# Reading a nanobody's interface with a Holliday junction resolvase

Our target is a Holliday junction resolvase from Bacillales: MKTILFEIMGEPVAQGRPRAGKTFTGKTVLYDPLKSRDFKQYVKLVASQNAPKELIKGPIYLFIDVYRSTPKVLQTKPKQALIENGELRPTSKPDVDNYVKGVKDGLNKIIWQDDSQVVELTVRKFYSLSPRVVVCIKY

Our starting binder is a nanobody: QWQLVESGGGLVQAGGSLRLSCTASGFTVENRQMGWYRQTAGNEREWVAFIYIRGGTNYADSVKGRFTISRDNAKNTVYLQMNSLKPEDTAVYYCAALALEDRGRSWGQGTPVTVSS

The site has two main parts. Target strands present L5, F6, M9, F63, V134 and C136 alongside the acidic E7 and D65, while a target helix offers Y42, L45, V46, Q49 and N50. Numbering runs sequentially along each chain, with no antibody scheme.

Every structure and outcome here is a computed prediction, not a measurement. Each round modifies the best design so far, which we call the baseline.

## Round 1: Positions 33 and 105

Taken as a pair, Q to Y at position 33 and R to E at position 105 are predicted to disfavor binding strongly. In the baseline, Q33 in CDR1 rests against target F6 and E7, and R105 in CDR3 forms a salt bridge with that same E7. The variant cannot be placed reliably. Charge repulsion at 105 and crowding at 33 are both plausible, and we keep neither replacement.

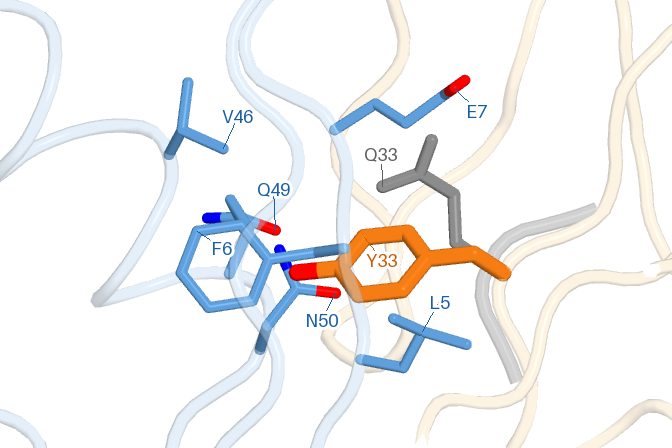
Q to Y at position 33, overlaid on the earlier pose, with the old side chain gray, the new one orange and target residues, including F6, E7 and N50, blue. Only one of the repeated predictions is pictured each time, with dashes for its possible hydrogen bonds; the description keeps to bonds found in a majority of the models.

## Round 2: Positions 52 and 56

With Y to F at position 52 and G to E at position 56, both in CDR2, the modeled interaction loses strength against the baseline. The ring, stripped of its hydroxyl, still meets target Q49 and N50 but leaves V46. The new glutamate leans on target Q49 without the backbone hydrogen bond glycine makes, and the binder shifts. Either replacement could be responsible.

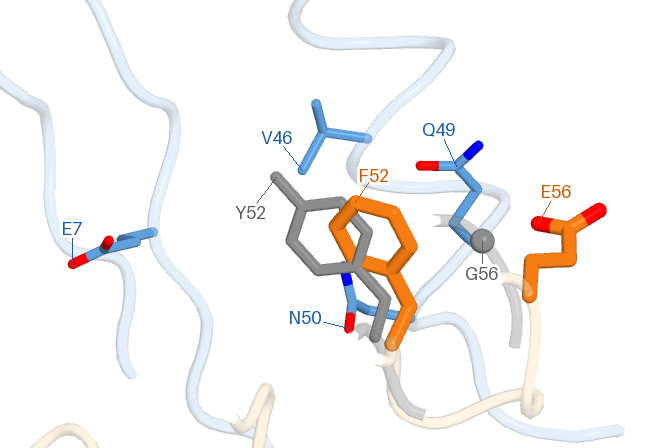
Y to F at position 52 and G to E at position 56, with target E7, V46, Q49 and N50.

## Round 3: Positions 50 and 56

We set F to W at position 50 and G to A at position 56 against the baseline, and predicted binding is inferior. Baseline F50, in CDR2, lies against target E7 and M9, while G56 hydrogen-bonds to target Q49. Both replacements add bulk, perhaps too much, but we have no trustworthy arrangement to inspect.

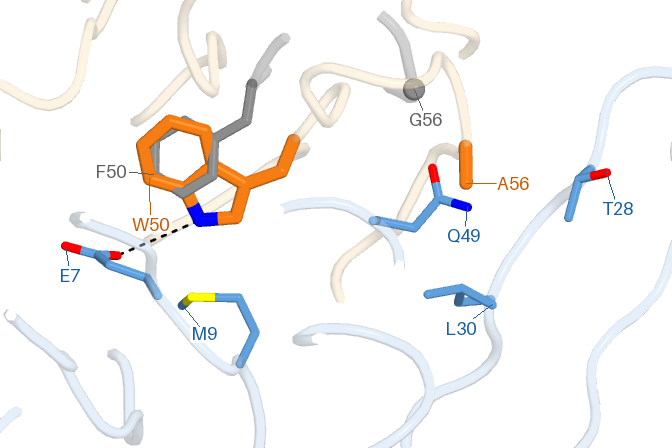
F to W at position 50 and G to A at position 56, with target residues including E7, M9 and Q49.

## Round 4: Position 56

Under G to Y at position 56, predicted affinity goes down sharply. This time the loss belongs to one position, although the variant's contacts are uncertain. Glycine is tiny and reaches backbone angles other residues resist, so it probably lets this turn sit close against target Q49.

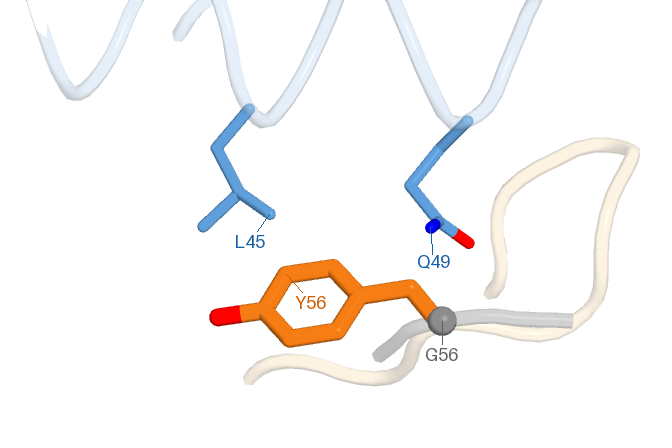
G to Y at position 56, with target L45 and Q49.

## Round 5: Position 98

Looking at L to Y at position 98, the computed binding verdict is neutral. This CDR3 leucine covers target L5, F6 and E7; tyrosine keeps L5 and E7. The binder shifts, so its Q33 lets go of target E7 while its R103 reaches target F63 and C136. Gains and losses may cancel, and the starting design remains our baseline.

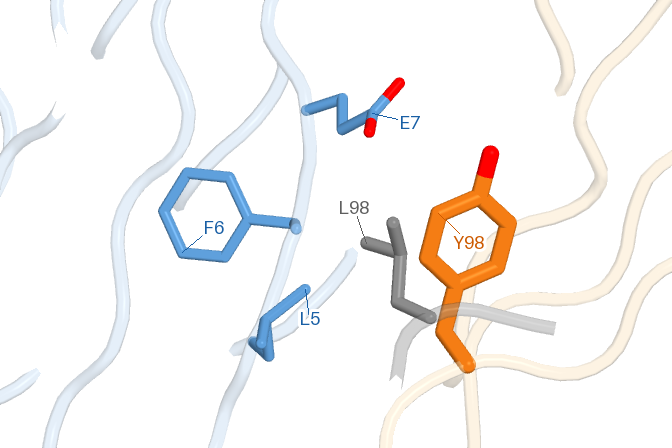
L to Y at position 98, with target L5, F6 and E7.

## Round 6: Positions 53 and 100

When I to G at position 53 and L to A at position 100 are modeled, the complex is greatly stabilized. In CDR2, glycine gives up isoleucine's packing against target N50 but preserves the backbone hydrogen bonds to Q49 and N50. In CDR3, alanine loses leucine's contact with target T3 and only grazes L5 and K138.

Meanwhile, binder R103 settles onto target F63 and C136, and binder R105 hydrogen-bonds to target S130. Removing bulk may help the loops seat, though we cannot divide the credit. Both replacements enter the baseline.

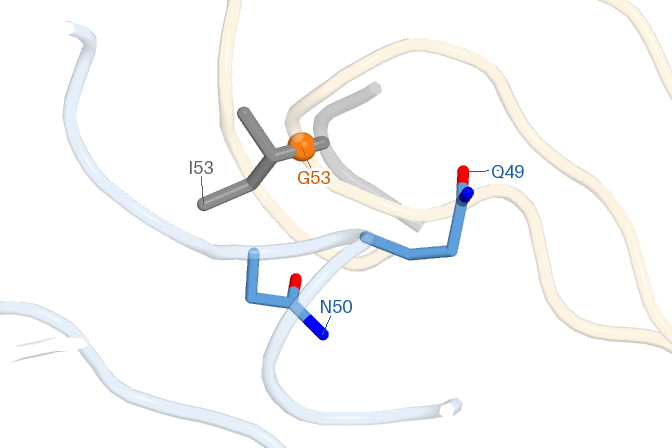
I to G at position 53, with target Q49 and N50.

## Round 7: Positions 54 and 102

Taken together, R to F at position 54 and D to Y at position 102 appear to disfavor binding heavily in the prediction. Binder R54 hydrogen-bonds to the target backbone at Q49, A51 and P52. Phenylalanine merely rests on target N50, A51 and P52, and binder G53 and G56 lose their bonds to the helix too. In CDR3, D102 brushes target R124, whereas tyrosine finds no lasting partner. The rearranged CDR2 is one suspect, but neither replacement is isolated.

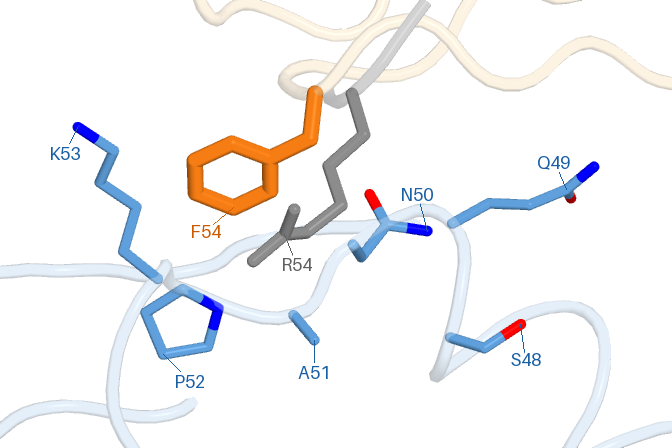
R to F at position 54, with target S48 through K53.

## Round 8: Position 99

With A to R at position 99, the predicted interaction gains strength over the baseline. Both residues only skim target L5, so direct contacts do not explain this. Binder L98 gains target V134, while binder R105 loses its bond to target S130, suggesting a subtle adjustment of CDR3. We carry R99 forward.

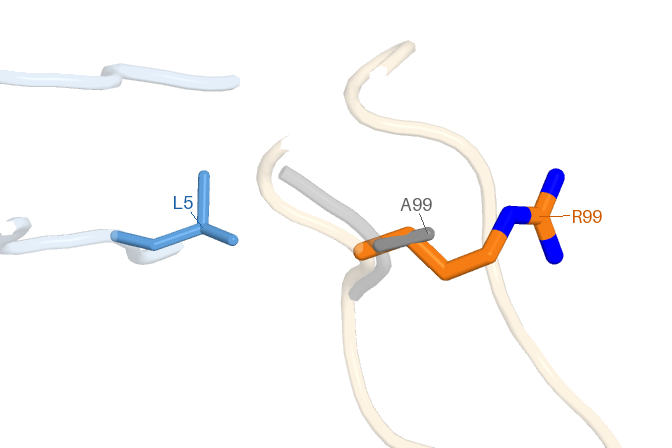
A to R at position 99, with target L5.

## Round 9: Positions 56 and 105

Set against the baseline, the variant with G to K at position 56 and R to Y at position 105 shows far inferior predicted binding. Lysine retains the backbone bond to target Q49 and adds packing there. Tyrosine hydrogen-bonds to target E7 but cannot reproduce arginine's salt bridge, and binder Y37 loses its own bond to E7. The missing charge, the missing glycine or both may outweigh the hydrogen bonds gained elsewhere.

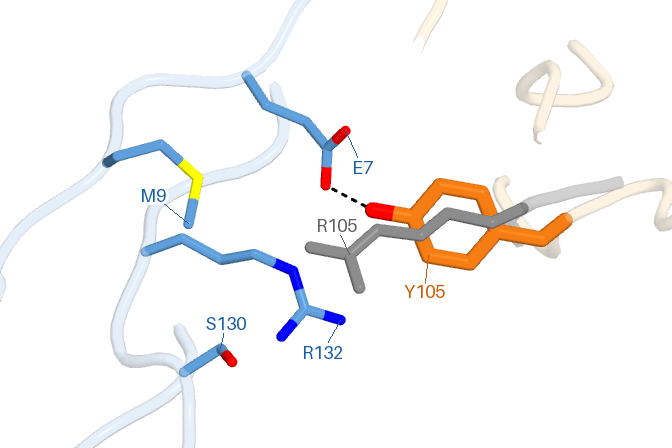
R to Y at position 105, with target E7, M9, S130 and R132.

## Round 10: Positions 52 and 103

Under Y to I at position 52 and R to Y at position 103, expected affinity falls steeply. Baseline Y52 lies along target V46, Q49 and N50. Binder R103 stretches across target F63, V134 and C136 and forms a salt bridge with D65. Both parts of the site are thus involved, and without a dependable variant structure, this round alone cannot say which matters.

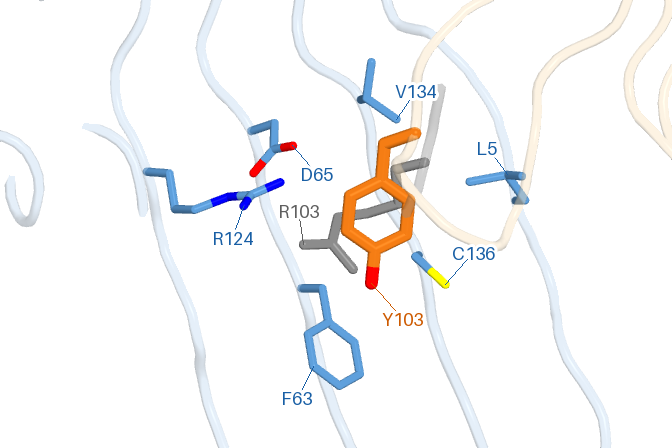
R to Y at position 103, with target residues including F63, D65, V134 and C136.

## Round 11: Positions 55 and 100

For G to I at position 55 and A to G at position 100, the computed verdict is strongly unfavorable. Baseline G55 only grazes target Q49, A100 sits lightly near target T3, L5, C136 and K138, and the variant's placement is uncertain. Contacts therefore explain little. A branched residue might strain the CDR2 turn, or glycine might loosen CDR3.

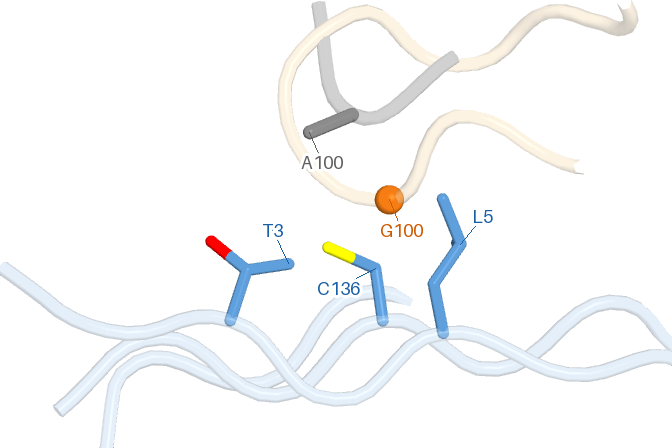
A to G at position 100, overlaid on the earlier pose, with target T3, L5 and C136.

## Round 12: Position 29

When V to F at position 29 is modeled, the complex is destabilized. Neither residue at this CDR1 position holds a steady target contact. Yet binder G53 loses its bonds to target Q49 and N50, and target E7 trades a bond with binder Y37 for bonds with Q33 and Y52. The larger ring may act indirectly, by nudging neighboring loops.

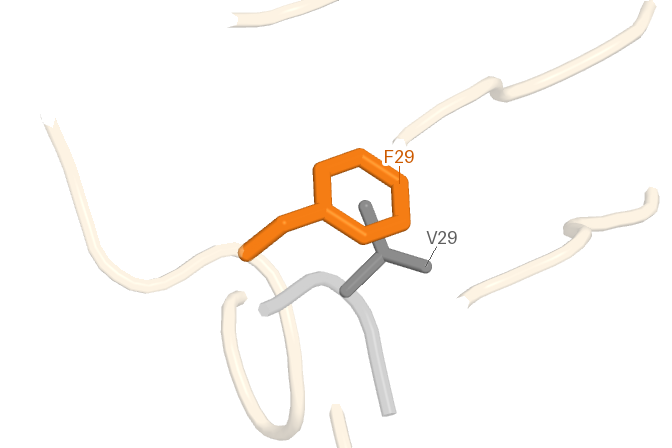
V to F at position 29, with no target residue near enough to draw.

## Round 13: Position 103

Taken on its own, R to Y at position 103 appears binding-neutral in the prediction. Tyrosine gives up the salt bridge to target D65 but covers the same patch and adds target L5, so coverage may matter more than charge here. This also points to isoleucine at position 52 as the likelier problem in round 10. The baseline keeps R103.

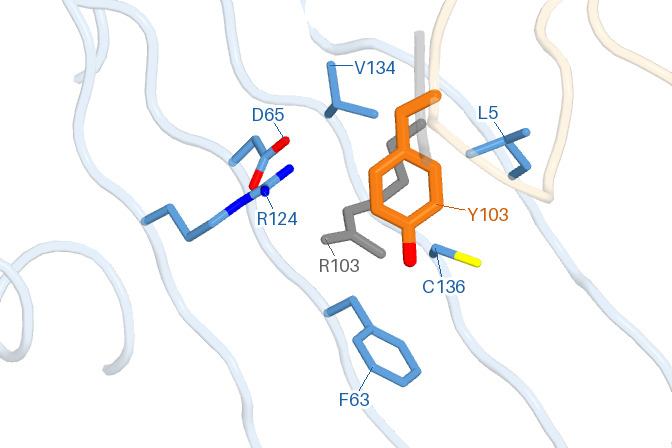
R to Y at position 103, with target L5, F63, D65, R124, V134 and C136.

## Round 14: Positions 33 and 102

With Q to N at position 33 and D to Q at position 102, the modeled interaction loses a great deal of strength. The shorter asparagine leaves target F6 and E7 and hydrogen-bonds to N50 instead. Position 102 loses its faint touch on target D65 and R124. The binder shifts, and its F50 comes off target E7. Glutamine's reach at 33 may matter, but this round and round 7 both remove D102, which could contribute.

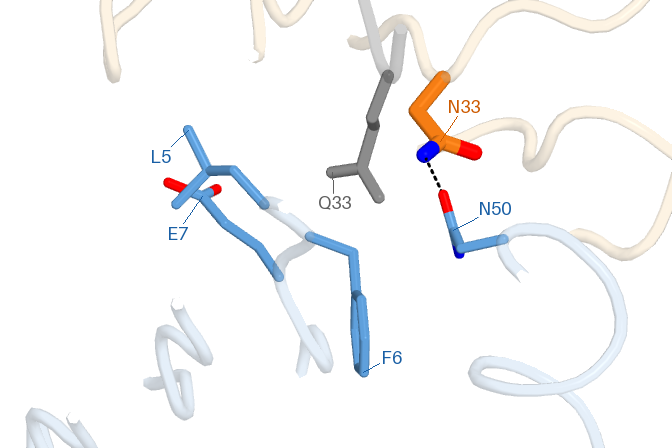
Q to N at position 33, with target L5, F6, E7 and N50.

## Round 15: Positions 54 and 58

We set R to Q at position 54 and N to H at position 58 against the baseline, and predicted binding is superior. Glutamine gives up arginine's bonds to the target backbone and rests on target N50. Where asparagine hardly reaches target Y42, histidine's ring lies against both Y42 and L45. Binder G53 releases the helix, while binder G56 gains a backbone-to-backbone bond with target Q49. Fuller helix coverage is a plausible reason, though the replacements are not separated. We keep both.

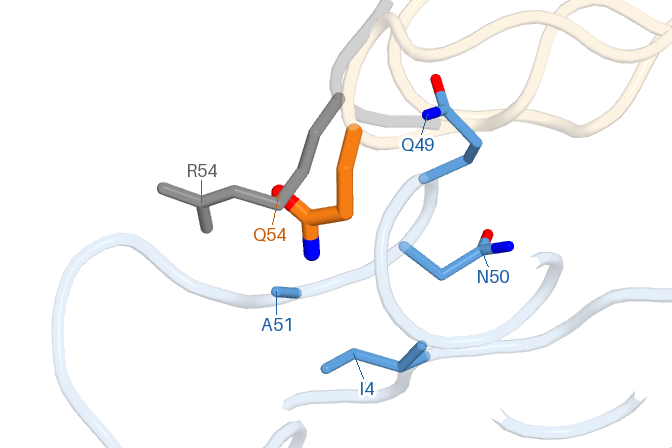
R to Q at position 54, with the old binder overlaid on the new pose beside target I4, Q49, N50 and A51.

## What this target wants

The best design overall carries G53, Q54, H58, R99 and A100, and is predicted to bind far better than the start, with a confidently modeled interface: QWQLVESGGGLVQAGGSLRLSCTASGFTVENRQMGWYRQTAGNEREWVAFIYGQGGTHYADSVKGRFTISRDNAKNTVYLQMNSLKPEDTAVYYCAALRAEDRGRSWGQGTPVTVSS

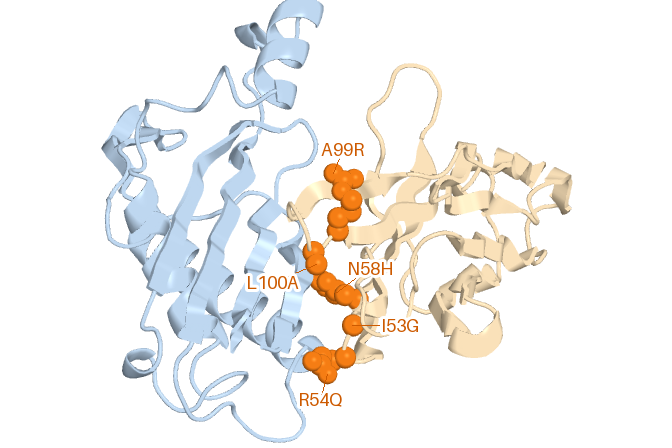
The whole final complex, target pale blue and binder pale orange, with side chains that differ from the start as orange spheres.

On the target strands, the predictions favor surrounding E7 with a positive charge at binder position 105 and glutamine at 33. Binder W47 and F50 give target M9 aromatic cover, and binder L98, where tyrosine is also tolerated, covers target L5 and F6. Position 103 suits a long or broad side chain, arginine or tyrosine, across the patch around target F63.

Along the target helix, they favor tyrosine at binder position 52, glycine at 56 with its backbone bonded to target Q49, and glutamine at 54 paired with histidine at 58. They also favor small residues at 53 and 100 as a pair, and arginine at 99 despite its scant contact.

They argue against a bulky ring at 56 or 29. With less certainty, because those replacements come in pairs, they also disfavor removing the charge at 105 or 102, shortening Q33, enlarging F50 or G55, and giving up the ring at 52.